Swap by swap through a minibinder against a putative thymidylate synthase

The binder covered a mixed surface on the putative thymidylate synthase of Methanocaldococcus jannaschii: a partly hydrophobic helical face, a loop bearing aromatic side chains, and a neighbouring patch of strands and loops with both acidic and basic residues. Every structure and outcome here reflects a computer prediction of the interface, and nothing was measured at the bench.

Target sequence: MLCIKKPSVASAFNELIPKILKDGEVVETEFEERTKEIRNTIIEITNPKLKKVPEKYPLGEKAVEEYTKNLLYGSKNVFSYDYHQRLFEYPYADEKINQIDYIIEKLNQQKNSRRAVAITWNPKIDIEVSRDERGSVPCLQLVQFLIRNGKLYQTVIFRSNDALLAFVSNAIGLITLGEYIAKKVGVGYGTYTHHAISMHIYVDRDFDYIKKYFPECLKYLW

Starting binder, 66 residues: MKLTDDEIRKKALEFVKKFYKKIGNIDDFKSIYELIKKKFSDDDDDDIEKIFKEALLLILFLINSI

Predicted structure:
Amino acid sequence: MLCIKKPSVASAFNELIPKILKDGEVVETEFEERTKEIRNTIIEITNPKLKKVPEKYPLGEKAVEEYTKNLLYGSKNVFSYDYHQRLFEYPYADEKINQIDYIIEKLNQQKNSRRAVAITWNPKIDIEVSRDERGSVPCLQLVQFLIRNGKLYQTVIFRSNDALLAFVSNAIGLITLGEYIAKKVGVGYGTYTHHAISMHIYVDRDFDYIKKYFPECLKYLW
Amino acid sequence: MKLTDDEIRKKALEFVKKFYKKIGNIDDFKSIYELIKKKFSDDDDDDIEKIFKEALLLILFLINSI
Repeated sequence: MLCIKKPSVASAFNELIPKILKDGEVVETEFEERTKEIRNTIIEITNPKLKKVPEKYPLGEKAVEEYTKNLLYGSKNVFSYDYHQRLFEYPYADEKINQIDYIIEKLNQQKNSRRAVAITWNPKIDIEVSRDERGSVPCLQLVQFLIRNGKLYQTVIFRSNDALLAFVSNAIGLITLGEYIAKKVGVGYGTYTHHAISMHIYVDRDFDYIKKYFPECLKYLW
Repeated sequence: MKLTDDEIRKKALEFVKKFYKKIGNIDDFKSIYELIKKKFSDDDDDDIEKIFKEALLLILFLINSI
């Protein structure tokens, strides 16, 4: 278990990557790839308006920008799913459920509610897809909001999170979604909490990047 | 010639499939745009930008599905 409390996603990333490389358990995935993993990594971002993308994030600012636009507004891509679809257009029988609209309505009616929850996993679709090794199923599982003392507190749960390639885009994108919701409900944005059940780095796949940008951590990979 | 949305997606997928097999050589994450520009040098700058944006989304989709 790992707990990180930092002002920004960038500062959290800069602590997260070395900690996984140093203290992570070596785990081979079901895809036969070696990782270093810390189960139940929980990260609180205390000043989430600080949106600087860390210089050592491999995919860079443009990836964060495109991910955030897709998360909030969707896109014309033909992926089997995306988080925008699962949050705003959740497939249920022949219907599409806008869980984000529900959250906004619920919090406008009852600001103290504990029921402002959205899920991405769909058992009817994802269980069968997950049986196939080539199947794509969402890593983000749940987003929940609480309003306390006039501020919106956001928590997200990931079953799986690529710390090096995905965390920064996920966190900044989801914070931006939370800020949108806070504005719609008429409250300030509080903190963002990111819970990854499997927080990991693919140490063989990403070795050359780690060597170049995290050379002080190479001694943990010998 | 201006590419359709389907042609943009196909070129992005083509790049990402090859890129994913090479992922272990990636100080090149920061040069993804230049790699796309080199691979599709016959396409105009607007289409290259669209291919790049689609490729980034596809990469993130793949890593967020594992």

The binder's third helix made most of the starting contacts, with its Leu60 against target Leu59, Ala63, Tyr67 and Ser169, and its Phe61 against target Phe79, Tyr81 and Ser136. A script chose the swaps, and each variant was compared with the baseline, meaning the best design up to that point.

The pair p.Phe29Ile and p.Phe61Ile was predicted to diminish binding and was dropped. Binder residue 29 lost target Pro58 and Leu165, while binder residue 61 kept target Phe79 but traded Tyr81 and Ser136 for Asn77 and Asp82. Isoleucine probably could not span what the rings had covered, though either swap could have been responsible.

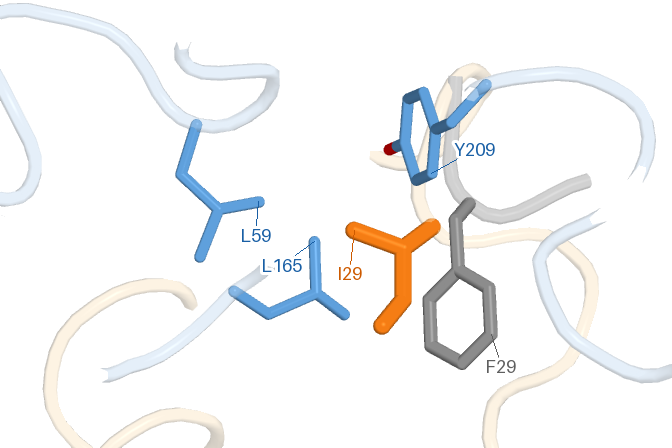
The p.Phe29Ile site with target Leu59, Leu165 and Tyr209 in blue, the old side chain in gray and the new in orange, with the old binder laid onto the new pose. These views use one predicted model apiece and draw its polar contacts as dashes; only those that persist from model to model count as bonds in the text.

For p.Arg9Ile, p.Asp27Val and p.Leu60His, the predicted effect was negative, so the baseline stood. Binder His60 kept leucine's neighbours and hydrogen bonded to target Ser169, but binder Val27 lost the salt bridge to target Lys212. That loss, or the cost of burying a polar ring among largely hydrophobic residues, may have outweighed the new bond.

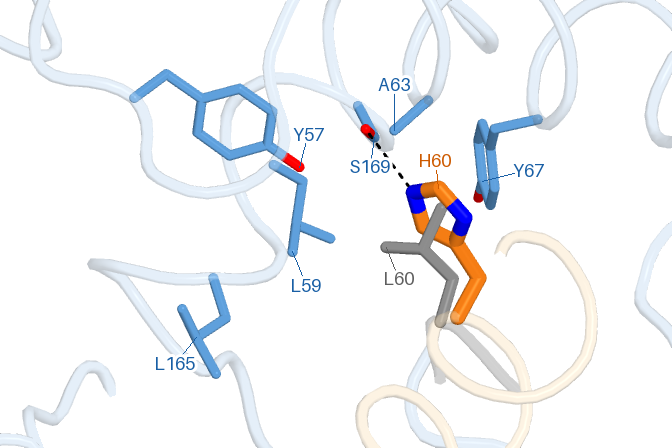
The p.Leu60His swap among target Leu59, Ala63, Tyr67 and Ser169.

On its own, p.Ile66Arg was predicted to boost binding, and it entered the baseline. The binder's terminal residue still touched target Phe31, but now also reached Tyr202 and formed a salt bridge with Glu33. Arginine's long stem and charged tip plausibly suited this aromatic and acidic corner, despite the like charge of target Arg205 nearby.

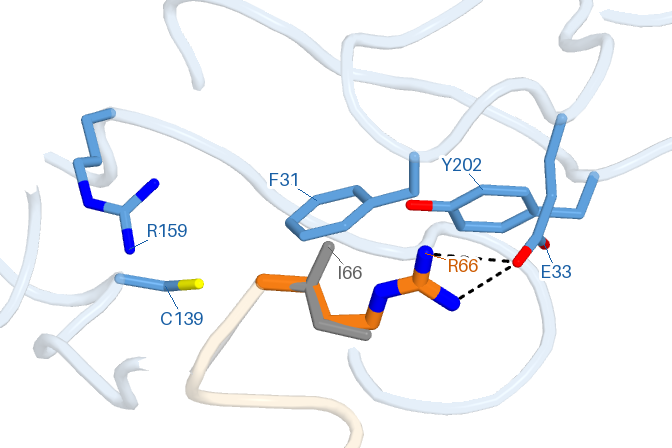
The p.Ile66Arg swap with target Phe31, Glu33, Arg159 and Tyr202.

The swap p.Leu60Ser was predicted to be deleterious and was not kept. Where leucine had nestled among target Leu59, Ala63, Tyr67 and Ser169, serine only grazed Leu59 and Tyr67. A small polar side chain most likely left this hydrophobic hollow underfilled.

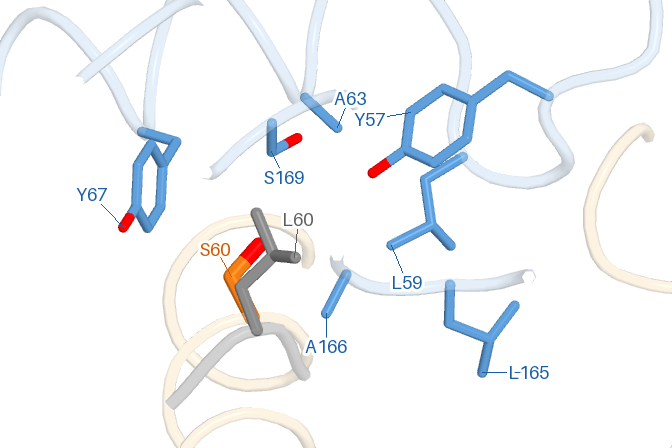
Target Leu59, Ala63, Tyr67 and Ser169 around p.Leu60Ser.

Together, p.Lys53Arg and p.Ser65Leu were predicted to be neutral, leaving the baseline unchanged. Binder Arg53 formed salt bridges with target Glu65 and Glu66 but lay near the like charges of Lys62 and Lys69. Binder Leu65 replaced a hydrogen bond to target Tyr81 with nonpolar contact and added a backbone bond to Val137. Gains and costs may have cancelled.

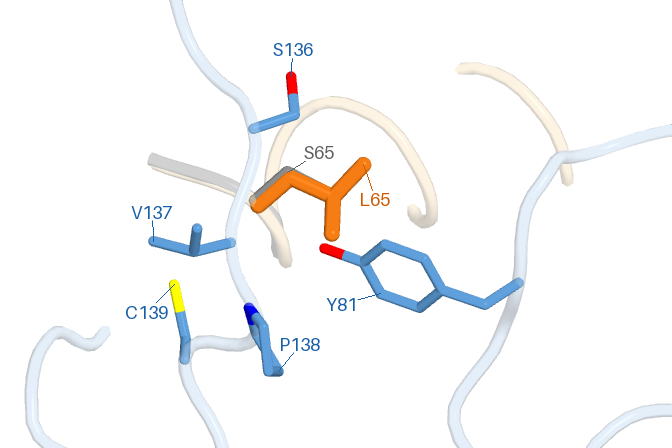
The p.Ser65Leu swap beside target Tyr81, Ser136 and Val137.

The variant with p.Leu13Ser, p.Asp27Ile and p.Phe29Ala was predicted to be beneficial and became the baseline. Ala29, in the binder's second helix, made a backbone hydrogen bond with target Pro58. In the adjoining binder loop, Ile27 met target Arg205, and Asp28 settled against target Pro58 and Tyr209. Binder residue 13 had no lasting contact before or after. Removing the ring may have let the backbone approach, but no swap was tested alone.

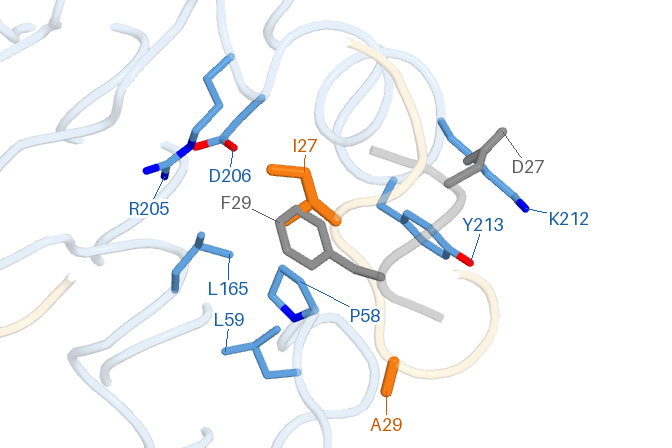
The p.Phe29Ala and p.Asp27Ile swaps with target Pro58, Leu59, Arg205 and Lys212.

Predicted binding changed little with p.Arg9Thr, p.Ile23His and p.Ser65Val, and none was kept. In the binder's first helix, residue 9 moved its hydrogen bond from target Lys76 to Asn77. Binder His23 lost a faint contact with target Arg205, and binder Val65 touched target Val137 but gave up bonds to Tyr81 and Arg159, suggesting that those were replaceable.

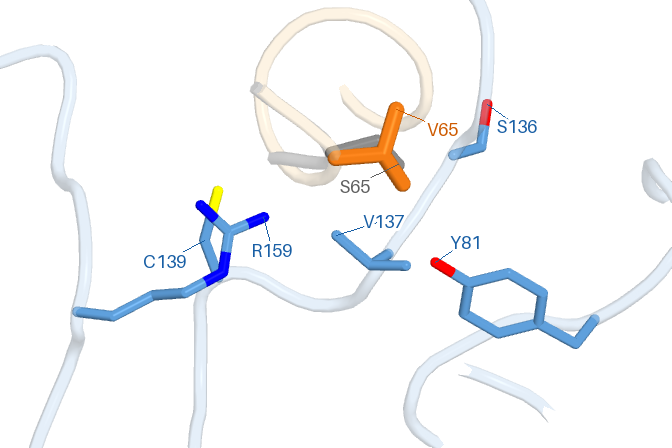
Target Tyr81, Ser136, Val137 and Arg159 around p.Ser65Val.

Combining p.Arg9Gln, p.Asp28Ile and p.Arg66Val was predicted to diminish binding sharply, and the baseline stayed. Binder Val66 reached neither target Glu33 nor Tyr202, binder Ile28 exchanged target Pro58 for Tyr213, and binder Gln9 lost the bond to target Lys76. The shortened terminal side chain and the altered loop were both plausible causes.

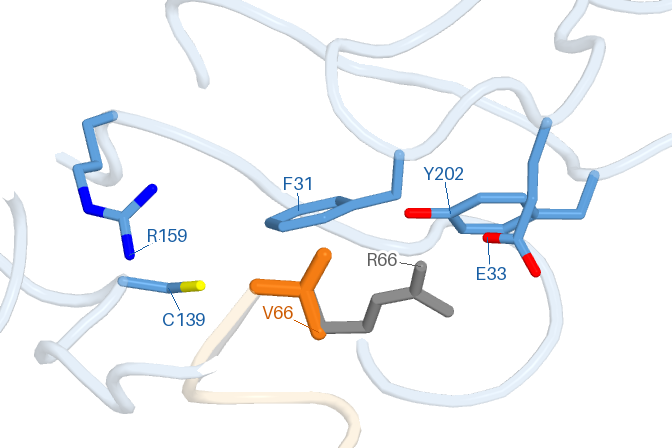
The p.Arg66Val swap with target Phe31, Glu33 and Tyr202.

The single swap p.Arg66Met was predicted to be neutral, so arginine remained. Methionine kept target Phe31 and Tyr202, losing both the Glu33 salt bridge and the repulsion from Arg205. The salt bridge therefore seemed dispensable when a long, flexible side chain still lay against the rings.

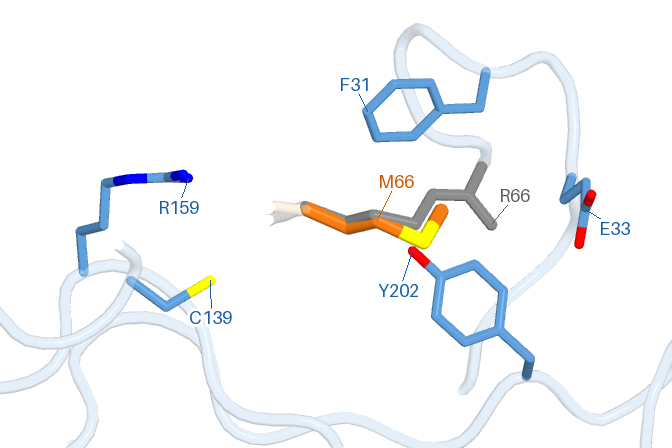
Target Phe31, Glu33 and Tyr202 around p.Arg66Met.

With p.Leu60Trp and p.Ile63Trp, the predicted effect was strongly negative, and both were discarded. Binder Trp60 lost target Ala63 and Ala166 while gaining Asn170, and binder Trp63 exchanged target Asp162 for Arg205. Binder Asn64 also lost its backbone bond to target Tyr83, so the bulky rings may have unseated the helix.

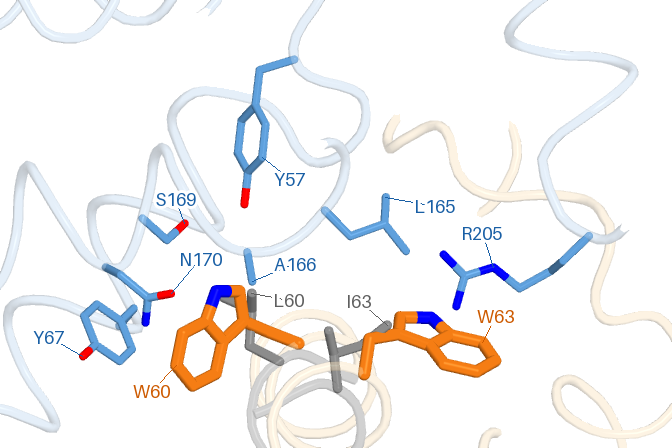
The p.Leu60Trp and p.Ile63Trp swaps among target Tyr67, Leu165, Asn170 and Arg205.

The set p.Arg9Gln, p.Asp28Leu and p.Arg66His was predicted to be highly deleterious and was not carried forward. Binder His66 kept target Phe31 without Glu33 or Tyr202, binder Leu28 left target Pro58 for Tyr213, and binder Gln9 shifted from target Lys76 to Asn77 and Val78. Histidine may have lacked the reach, although the other swaps could equally have mattered.

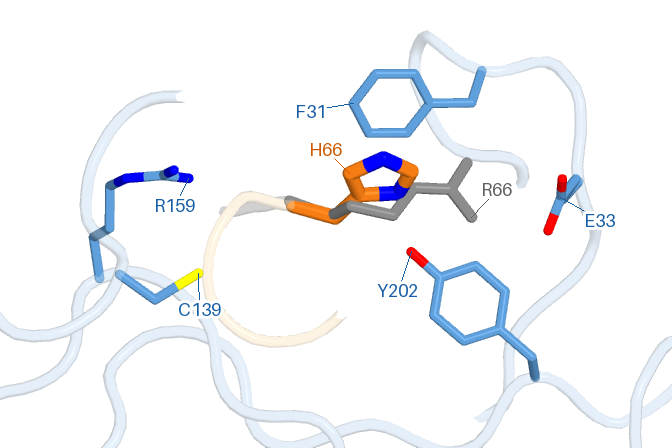
The p.Arg66His swap near target Phe31, Glu33 and Tyr202.

A variant carrying p.Asp28Ile, p.Leu57His and p.Arg66Leu was predicted to diminish binding greatly, and the baseline held. Binder Leu66 kept target Phe31 and Tyr202 without the salt bridge, much as methionine had. That cast suspicion on binder Ile28, which again lost target Pro58, or binder His57, which put a polar ring beside target Phe79 while hydrogen bonding to Asn70.

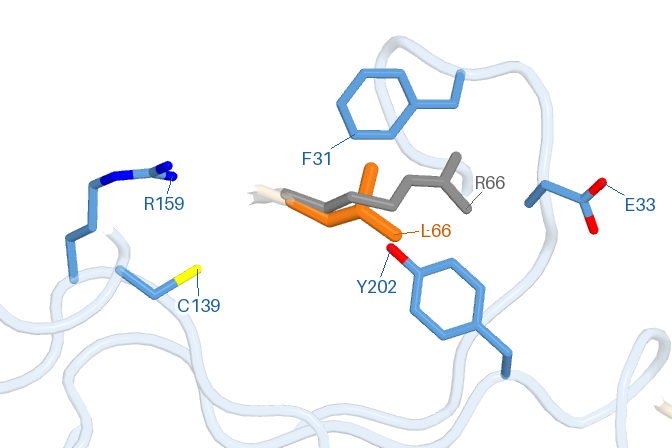
Target Phe31, Glu33, Arg159 and Tyr202 around p.Arg66Leu.

The predicted effect of p.Asn25Lys, p.Ile27Ser and p.Ala29Ser was negligible, and they were set aside. Binder Lys25 made firmer contact with target Asp208, and binder Ser29 added a hydrogen bond to the backbone of target Leu59. Binder Ser27 lost target Arg205 and merely brushed its surroundings, perhaps offsetting those gains.

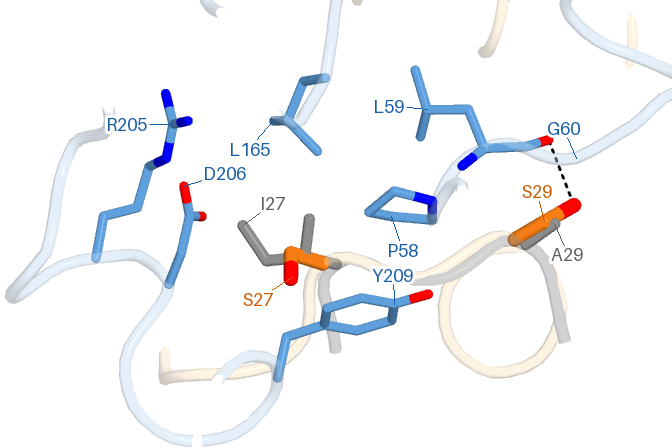
The p.Ile27Ser and p.Ala29Ser swaps with target Pro58, Leu59 and Arg205.

Taken alone, p.Asn25Lys was predicted to be neutral and was not adopted. Asparagine had only skimmed target Asp208, and lysine stayed similarly loose near Asp208 and Arg205. An opposite charge nearby was apparently not enough to secure a salt bridge from this binder loop.

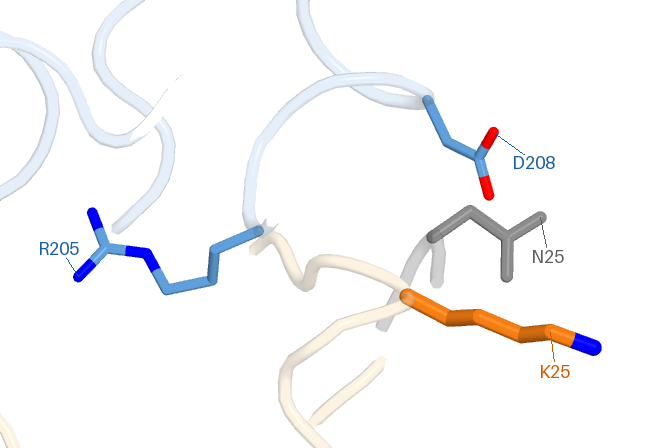
The p.Asn25Lys swap near target Arg205 and Asp208.

For p.Phe52Gln, p.Leu57His and p.Ser65Glu, the predicted effect was severely negative, so nothing was kept. Binder Gln52, His57 and Glu65 hydrogen bonded to target Lys62, Asn70 and Ser136, respectively. However, binder residue 57 lost target Phe79, and binder residue 65 lost its bonds to target Tyr81 and Arg159. Polar groups must shed water to enter an interface, and the new bonds may not have repaid that cost.

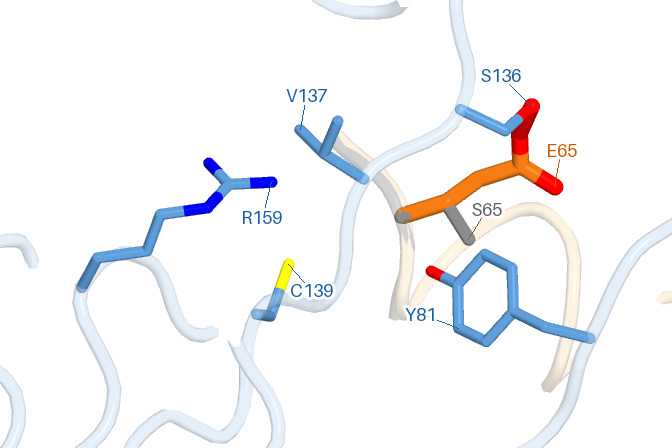
Target Tyr81, Ser136 and Arg159 around p.Ser65Glu.

The combination of p.Tyr20Trp, p.Asn25Lys and p.Asp43Gln was predicted to boost binding and became the baseline. Binder Trp20 and Lys25 made only glancing contact with target Arg205, and binder residue 43 had no persistent target contact in either form. The contacts did not explain the gain, though the neutral result for lysine alone suggested a role for the other swaps.

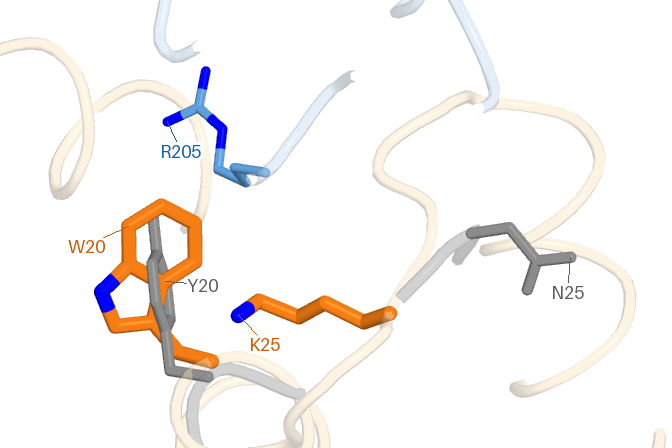
The p.Asn25Lys and p.Tyr20Trp swaps near target Arg205, with the old binder laid onto the new pose.

Pairing p.Arg9Phe with p.Lys21Ile was predicted to be neutral, and the baseline was retained. Binder Phe9 lay against target Asn77, Val78 and Phe79 instead of Lys76, while binder residue 21 stayed out of the interface. Binder Ser13 and Val16 gained target Phe79, possibly balanced by binder Ile27 losing target Arg205 and binder Arg66 losing target Tyr202.

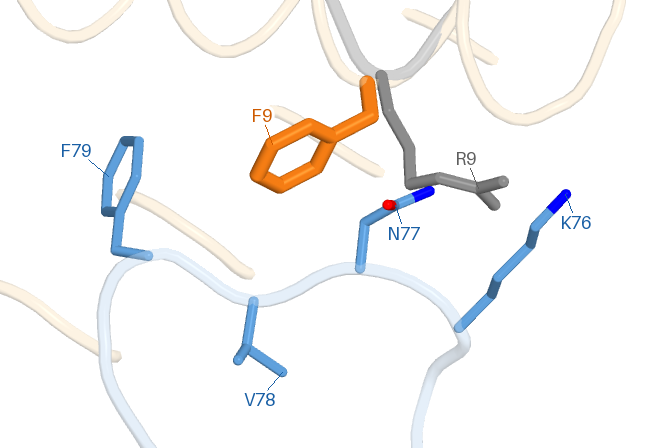
The p.Arg9Phe swap beside target Lys76, Asn77, Val78 and Phe79.

Pairing p.Arg9Phe with p.Gly24Pro was predicted to be beneficial, and both were kept. Binder Phe9 left target Lys76 for Asn77 and Val78, and binder Ser13 and Val16 again met target Phe79, this time with binder Ile27 still on target Arg205. Like the glycine before it, binder Pro24 had no stable target contact. It may have stiffened the loop, but the two Phe9 variants also differed at binder position 21, so proline's share was uncertain.

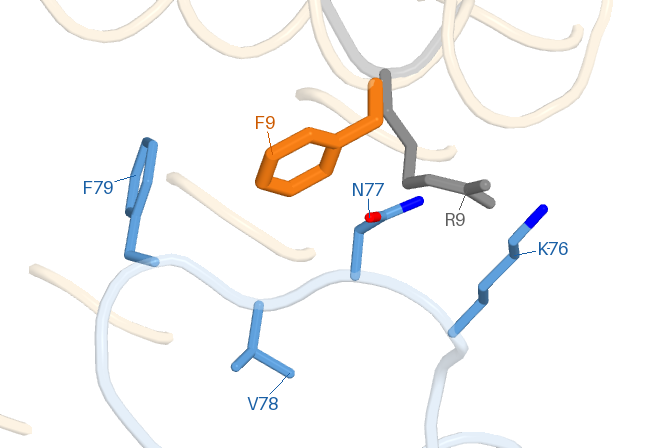
Target Lys76, Asn77, Val78 and Phe79 around p.Arg9Phe.

That variant was the best overall, with a confidently modelled interface and predicted binding far better than at the start. It carried p.Arg9Phe, p.Leu13Ser, p.Tyr20Trp, p.Gly24Pro, p.Asn25Lys, p.Asp27Ile, p.Phe29Ala, p.Asp43Gln and p.Ile66Arg.

Final binder: MKLTDDEIFKKASEFVKKFWKKIPKIIDAKSIYELIKKKFSDQDDDDIEKIFKEALLLILFLINSR

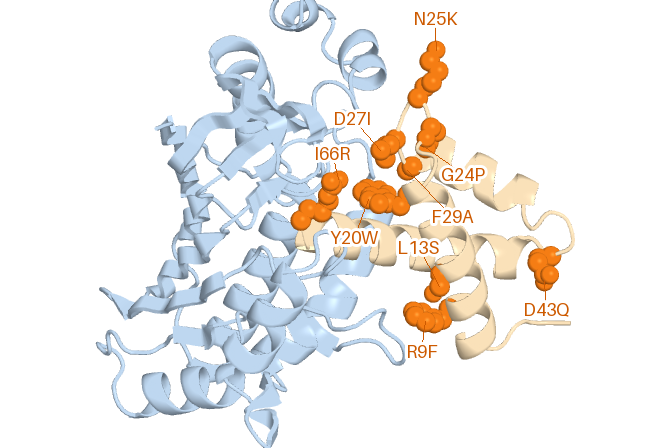
The whole final complex, with the target pale blue, the binder pale orange and side chains that differ from the start as orange spheres.

The predictions favored a binder anchored by its third helix. That meant a medium-sized hydrophobic side chain at binder position 60, where leucine fitted among target Leu59, Ala63 and Tyr67, and probably an aromatic one at 61 against target Phe79 and Tyr81. Binder Asn64 bonded to target Tyr83, Cys139 and Asn170 but was never varied. At binder position 66, a long, flexible side chain did best beside target Phe31, with arginine and methionine about equal.

Around that core, the favored binder had a small residue at 29, with its backbone bonded to target Pro58, along with Asp28 beside it, Pro24 in the loop, and Phe9 against target Asn77 and Val78. These preferences all came from combined swaps. Binder position 65 appeared to tolerate serine, valine or leucine.

The clearest thing to avoid, according to the predictions, was serine at binder position 60. With less certainty, because the swaps came in groups, they also disfavored binders with histidine at 57 or 60, tryptophan at 60 and 63, glutamate at 65, or a hydrophobic replacement for Asp28 alongside valine, histidine or leucine at 66.